The target was a serine acetyltransferase from Alteromonadaceae, or possibly one domain of it, an enzyme of cysteine biosynthesis. Its site combined a helix, several strands and neighbouring loops.

Target sequence: MQNEHSQEHKNCDKYHHSFWKGLRFNIRQDINRYLTKSQTNKALGKGFKRRLSAFFMPEIQCLMLYRLAHFLYVNQWKNLGLFVARLNQIVHKVNIPPQSCIGPGCRLSHPPGVVFHGSAGKRLTLFSLAVCYSSTASADTILEACPRLGNNVQLGAYTTVSGPIKISDNVKIFPLLQTKRDIGKNKTLIRRKLRYKISSH

Starting nanobody, numbered sequentially along its chain: EVQLLESGGGLVQPGGSLRLSCAASGRLSSLFAVAWFRQAPGKERELVSEILLNGITNYADSVKGRFTISRDNSKNTLYLQMNSLKPEDTAVYYCNALEFDVAQFYHYWGQGTLVTVSS

Predicted structure:
């Protein structure tokens, strides 16, 4: 029982150091993942100039603010961390509290409307209006009461993941789906094909 | 600050229906989540149903298909329609609003309304 919770927290601790190097590493990995997907400005190559252009992208700005807020929060500057998180909410319309624990290489496809309360490993992908939360959480219990996501998890557009559940590595949740149950490794949740009829009058 | 007032509880026979109401002093549309919880004697409070600002609804497995949560923004009121009631649904039902932003996690609770399902 205790060992399972300790293992999940160890993954978060590994990437959420109180040291500046950890913050810079996470941001660098976020930028790398953005640049891998982006076709913007290939004339600059993958060097410093292309990395600098990423700083103008709302997706990267949003992640940088989250990571700064988290860094401040875990380093005993909680009020300043909360202020940065509020700034992120005002500017980018996201709801990602500084207590949330997101590993390196996160990708936000469209920041406005995203809600992420919980934890995730490396290479989290959040599509438009993906929602991860728990209605029973408080500021002190986010990591315990909210969903715990592994590595390479993708939450499709308009998905909802709720409760104190575990979403294991390499899970993909297709758009418009909801889960309140644990999902094992390498699973893909898809919508069952639905048949409907249009009535005539 | 939001103040919540539940109504509509009472005694009903198994298989019956009740509609719970929760009037709010603040606009419910400005809150992140609104919900119904219940607490049976000797048990912990549990989530029954919820609505997020994006309109997504969730239901506990034990009530799915029987209960329907809704809200009426013009009346600033949250509803829980309870059909096919069972004795195990007997509990005090609480309205809850979670005022959500990245700096605050405030749950606002109503006083509760008792629902008793028995013959």
């Amino acid at each position: 029982m205790q060992n399972e919770h300790s293992q999940e927290h160890k993954n978060c601790d590994k990437y959420h150091h109180s040291f500046w190097k950890g913050l810079r590493f996470n941001i660098r990995q976020d930028i790398n993942r953005y640049l891998t997907k982006s076709q913007t400005n290939k004339a600059l190559g993958k060097g410093f100039k292309r990395r600098l252009s990423a700083f103008f992208m709302p997706e990267i700005q949003c992640l940088m603010l989250y990571r700064l807020a988290h860094f401040l929060y875990v380093n005993q500057w909680k009020n300043l961390g909360l202020f940065v998180a509020r700034l992120n909410q005002i500017v980018h319309k996201v709801n990602i509290p500084p207590q949330s624990c997101i590993g390196p290489g996160c990708r936000l496809s469209h920041p406005p409307g995203v809600v992420f309360h919980g934890s995730a490993g490396k290479r989290l992908t959040l599509f438009s209006l993906a929602v991860c939360y728990s209605s029973t959480a408080s500021a002190d219990t986010i990591l315990e009461a909210c969903p715990r996501l592994g590595n390479n998890v993708q939450l499709g557009a308009y998905t909802t993941v709720s409760g104190p559940i575990k979403i294991s590595d390499n899970v993909k949740i297709f758009p418009l789906l909801q889960t309140k149950r644990d999902i094992g490794k390498n699973k893909t949740l898809i919508r069952r094909k639905l048949r409907y009829k249009i009535s005539s009058h | 600050e939001v103040q919540l007032l539940e109504s509509g509880g009472g005694l009903v026979q198994p298989g019956g229906s009740l509609r719970l109401s929760c009037a709010a002093s603040g606009r419910l549309s400005s809150l992140f989540a609104v919900a119904w919880f219940r607490q049976a004697p000797g048990k912990e409070r549990e989530l029954v149903s919820e609505i997020l600002l994006n309109g997504i609804t969730n239901y506990a497995d034990s009530v799915k298909g029987r209960f329907t949560i809704s809200r009426d923004n013009s009346k600033n009121t949250l509803y829980l329609q309870m059909n096919s009631l069972k004795p195990e649904d007997t509990a005090v039902y609480y309205c809850n609003a979670l005022e959500f932003d990245v700096a605050q996690f405030y749950h606002y609770w109503g006083q509760g309304t008792l629902v008793t399902v028995s013959s």

Initially, the binder's CDR2 met target Tyr133, Ser135 and Gln178, while CDR3 reached from the helix bearing Arg86, across His117, to the loop around Ala137. No experiment stands behind these structures or binding outcomes; all were computed.

## Design 1: E50I

E50I probably impaired binding, according to the prediction. In CDR2, Glu50 had hydrogen-bonded to target Ser135, which an isoleucine side chain cannot do. The variant could not be placed reliably, so blaming that bond remained an inference.

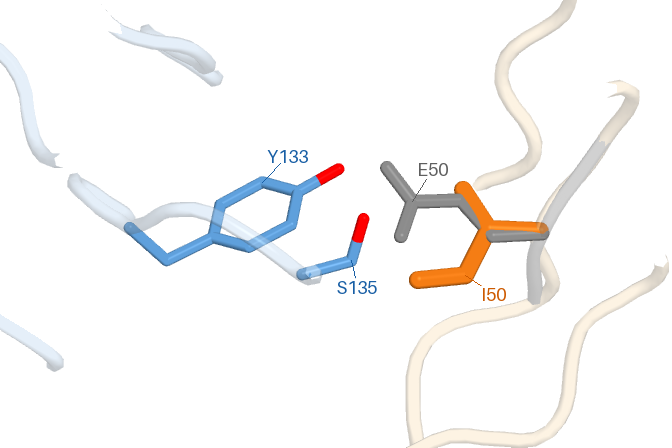
E50I overlaid on the earlier pose near Tyr133 and Ser135, with the old side chain gray, the new orange and target residues blue. In every panel, a dashed line is a polar contact in that particular model; a bond that most other predictions lack is treated as absent in the text.

## Design 2: V102Q

Judged against the running best, the V102Q variant's predicted hold was looser. Val102 of CDR3 had nestled against target Ala85, Arg86, Gln89, Asn95 and Pro97. No dependable pose emerged, but a longer, polar side chain may have fitted poorly in this arrangement.

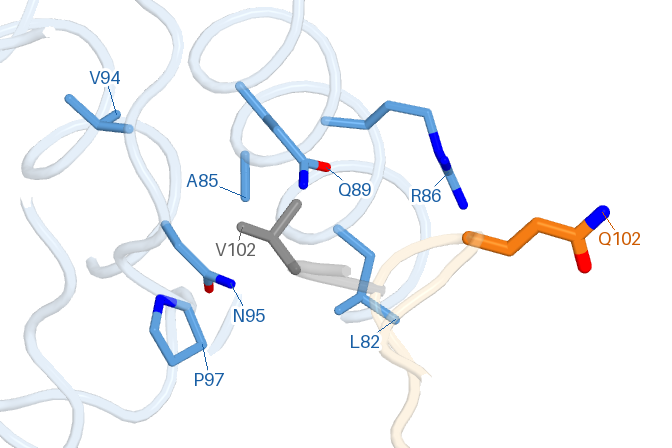
V102Q overlaid on the earlier pose near Ala85, Arg86, Gln89, Asn95 and Pro97.

## Design 3: I56Q and H107L

I56Q with H107L left the nanobody a weaker predicted binder. Ile56 of CDR2 had rested on target Gln178, and His107 of CDR3 had hydrogen-bonded to the target backbone at Ala137. Leucine cannot supply that side-chain bond, but the pose was uncertain and neither edit could be singled out.

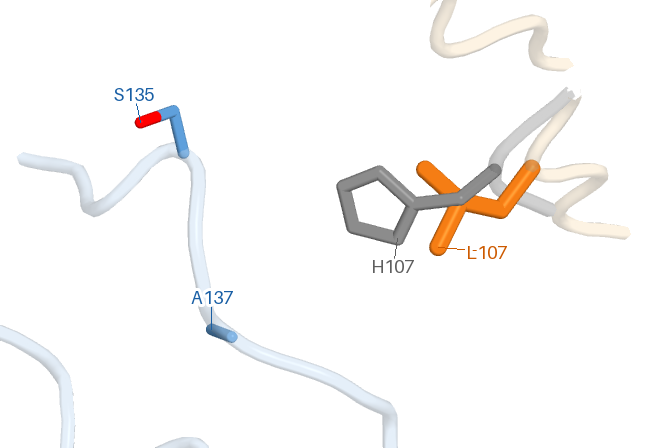
H107L overlaid on the earlier pose near Ser135 and Ala137.

## Design 4: F105Y

F105Y was predicted to improve binding greatly, and became the running best. Phe105 of CDR3 had lain against target His117, Ser138, Ala139 and Ile142. Tyrosine kept those contacts, reached Ala137 and hydrogen-bonded to His117. Elsewhere, the backbones of binder Phe32 and Thr57 bonded to target Tyr133 and Lys180, respectively. The added hydroxyl may have helped by seating the whole binder better.

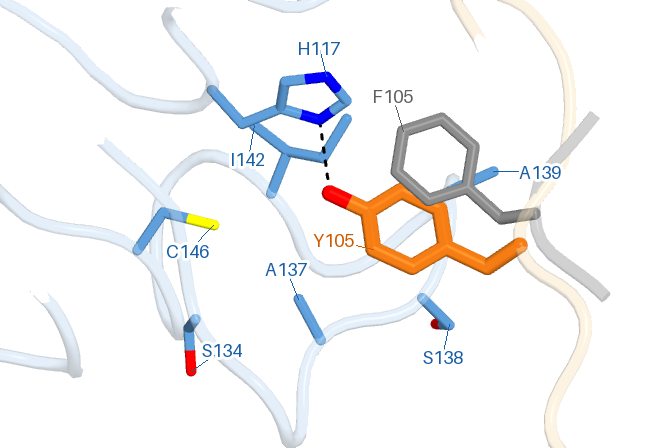
F105Y beside His117, Ala137, Ser138, Ala139 and Ile142.

## Design 5: N58D and Y105P

With N58D and Y105P, the modelled hold was firmer than that of the running best, and both edits were carried forward. Asn58 of CDR2 had only grazed target Lys180, whereas the negatively charged aspartate lay against it and formed a salt bridge. Proline gave up the hydrogen bond to His117 but touched the same target residues as tyrosine, so an aromatic ring appeared dispensable.

The pose shifted, bringing framework Phe37 onto target Ser135 and Thr136, while binder Phe32 and Leu53 lost their backbone bonds to Tyr133. Credit could not be divided between the edits.

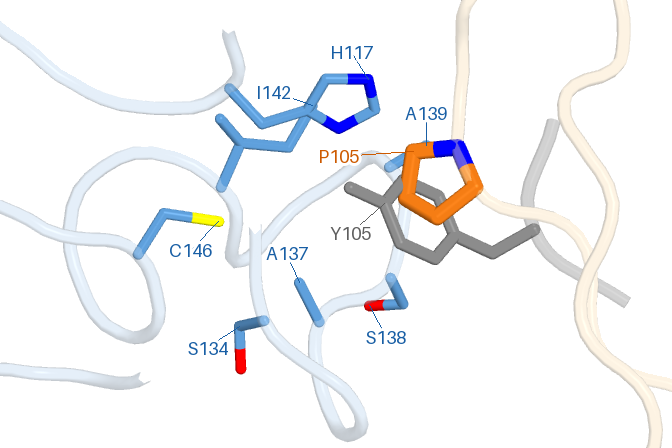
Y105P beside His117, Ala137, Ser138, Ala139 and Ile142.

## Design 6: I56L and F100W

I56L and F100W left a much weaker binder in the prediction. Leu56 still touched target Gln178 and added Lys180. Phe100 of CDR3 had lain on target Asn95, Val115 and His117, its backbone bonded to Gln89. Tryptophan kept only His117 and moved toward Pro97 and the Ala137 loop, while the binder's framework lost contact with Ser135. The larger ring may have forced this change of pose, though it was not tested alone.

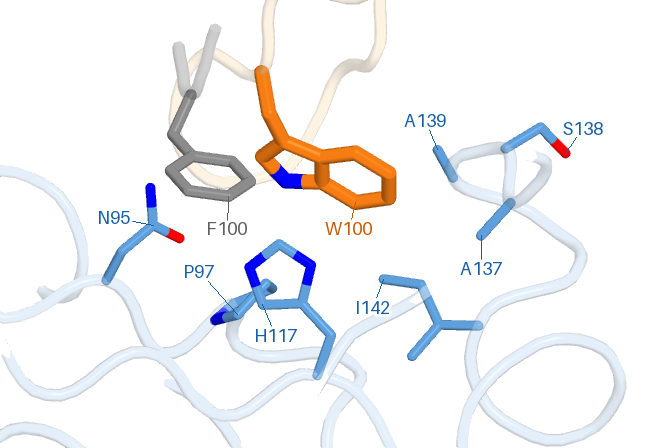
F100W near Pro97, His117, Ala137, Ser138 and Ile142.

## Design 7: F100L

F100L was expected to impair binding severely. Leucine retained target His117 but lost Val115, and its backbone bonded to Asn95 instead of Gln89. Framework Phe37 and Leu47 also left target Ser135. Together with the tryptophan result, this suggested that phenylalanine's size and flat shape suited this spot.

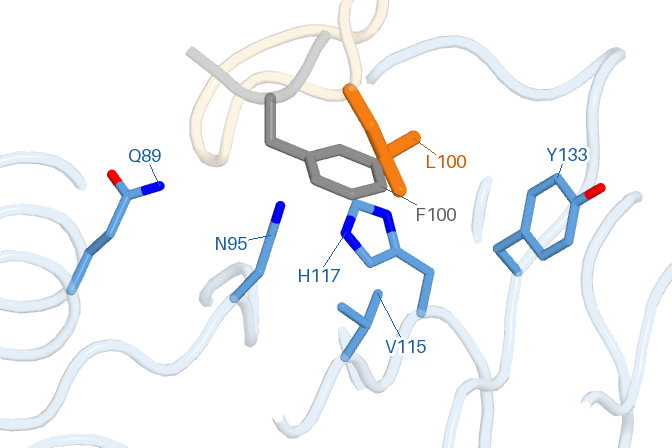
F100L near Gln89, Asn95, Val115 and His117.

## Design 8: L52A and D58L

Set against the running best, the variant with L52A and D58L had a looser computed hold. In CDR2, Ala52 still touched target Tyr133, with less surface to offer than leucine. Leu58 stayed against target Lys180 but could not form the salt bridge. Binder Phe32 also lost target Val131 and Tyr133. Reduced packing, the missing charge or both could have been responsible.

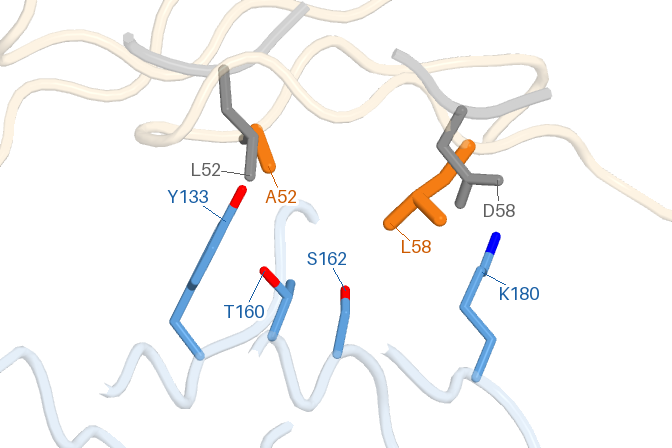
D58L and L52A near Tyr133, Thr160 and Lys180.

## Design 9: L52A and I56E

L52A with I56E made for a far weaker predicted binder. This time Ala52 scarcely reached target Tyr133, while Glu56 remained on Gln178 as isoleucine had. Binder Glu50 gained a salt bridge to Lys180, but Phe32 again lost Val131 and Tyr133. That recurring loss hinted that Leu52 helped seat the binder on these strands.

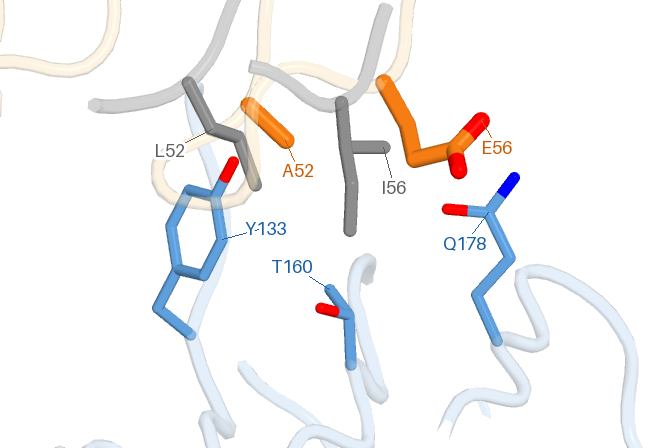
I56E and L52A near Tyr133, Thr160 and Gln178.

## Design 10: V102Q

V102Q probably improved binding this time, by the prediction, and joined the running best. Valine and glutamine both lay against target Leu82 and Arg86, so the contacts did not explain the gain. Position 102 had, however, changed neighbours since design 2, and its new setting may have allowed room for a longer, polar side chain.

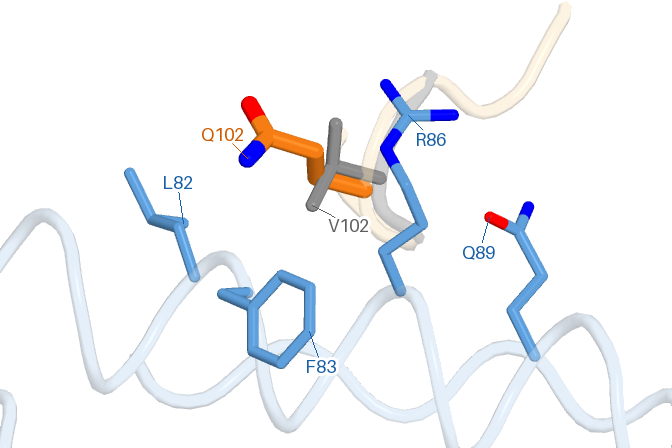
V102Q beside Leu82, Phe83, Arg86 and Gln89.

## Design 11: H107V

The H107V variant's modelled grip was looser than that of the running best. Valine touched target Thr136 and Ala137 but lost histidine's hydrogen bond to the Ala137 backbone. Other contacts rearranged, with binder Ile56 leaving target Gln178. Nonpolar contact seemed a poor substitute for a directional bond to this loop.

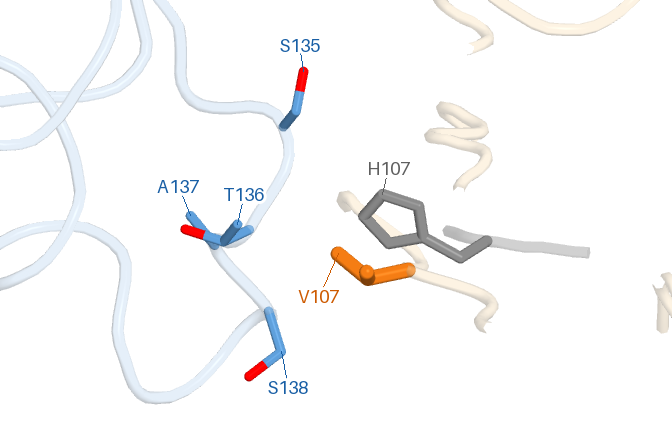
H107V beside Ser135, Thr136, Ala137 and Ser138.

## Design 12: E50H

E50H left the nanobody a much weaker binder in the model. Glu50 had been hydrogen-bonding to both target Tyr133 and Ser135, whereas histidine merely brushed Tyr133. Since isoleucine had also fared poorly, the position appeared to favor a carboxylate able to accept bonds from target hydroxyls.

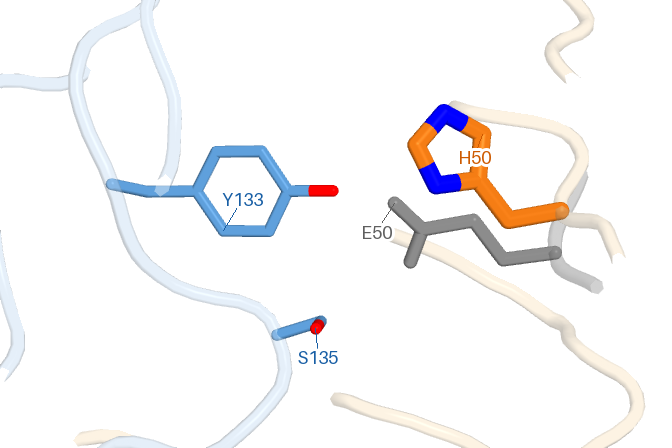
E50H beside Tyr133 and Ser135.

## Design 13: L52S and H107I

L52S with H107I was predicted to impair binding greatly. The edits replaced the leucine resting on target Tyr133 with a small polar residue and removed the histidine bonded to Ala137. Either could have mattered, and no trustworthy pose was available to show what followed.

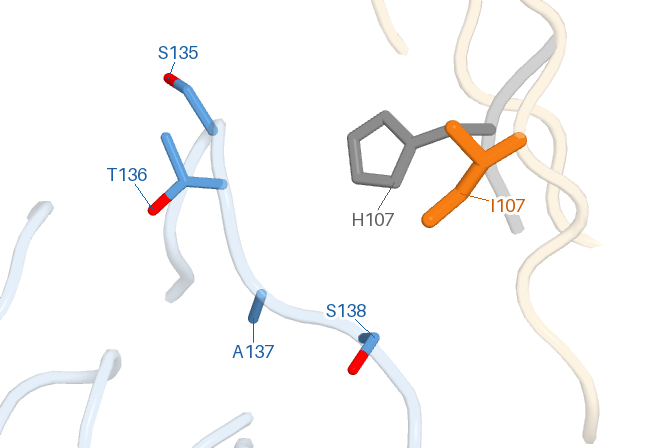
H107I overlaid on the earlier pose near Ser135, Thr136 and Ala137.

## Design 14: L52W and P105M

Compared with the running best, the predicted hold with L52W and P105M was far looser. Tryptophan might have crowded target Tyr133, where leucine had fitted. Methionine might have loosened CDR3 where rigid proline had met His117 and the Ala137 loop. With an unreliable pose and paired edits, both ideas remained conjecture.

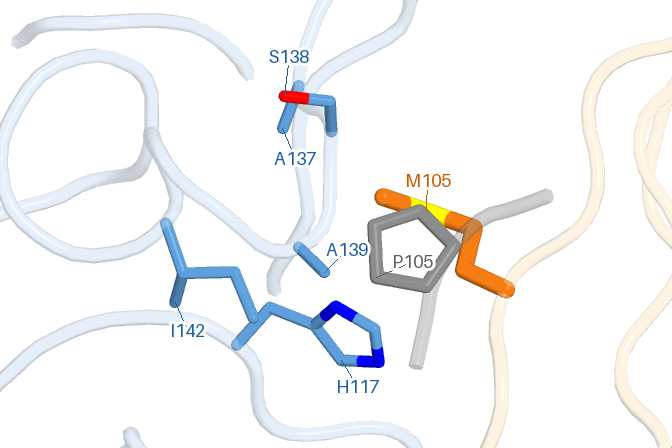
P105M overlaid on the earlier pose near His117, Ala137, Ala139 and Ile142.

## Design 15: Q104R

Q104R left an about equally good predicted binder and was not retained. Like Gln104 of CDR3, arginine lay against target Leu82, Gln99 and Ala139, although the hydrogen bond to Gln99 disappeared. Packing by a long side chain seemed to matter more than that bond.

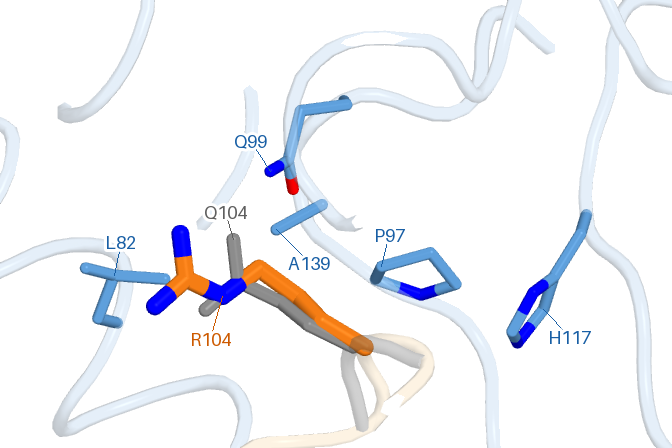
Q104R beside Leu82, Gln99 and Ala139.

## What the target favored

The best overall was design 10, carrying N58D, V102Q and F105P relative to the start. Its interface was modelled confidently, and its predicted binding was far better than the starting nanobody's.

Final sequence: EVQLLESGGGLVQPGGSLRLSCAASGRLSSLFAVAWFRQAPGKERELVSEILLNGITDYADSVKGRFTISRDNSKNTLYLQMNSLKPEDTAVYYCNALEFDQAQPYHYWGQGTLVTVSS

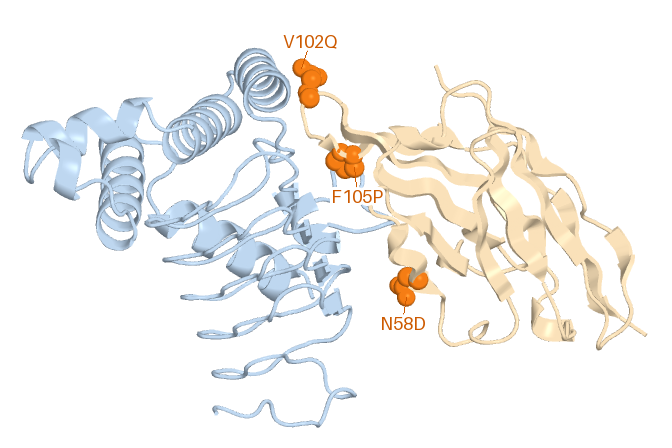
The final complex, with the target pale blue, the binder pale orange and side chains differing from the start as orange spheres.

In CDR2, the predictions favored Glu50 bonding to target Tyr133 and Ser135. With less certainty, because the edits were paired, they favored medium-sized aliphatic residues at 52 and 56 and an acid at 58 facing target Lys180.

In CDR3, they favored Phe100 on target Val115 and His117, and His107 bonding to the Ala137 backbone. Position 105 accommodated tyrosine or, alongside Asp58, proline. Glutamine helped at 102 only in the later pose, and 104 tolerated glutamine or arginine. Binder Asp101 formed a salt bridge with target Arg86 but was never varied.

The predictions argued against replacing Glu50, resizing Phe100 or making position 107 aliphatic, and against assuming that an edit's effect would survive a change of pose.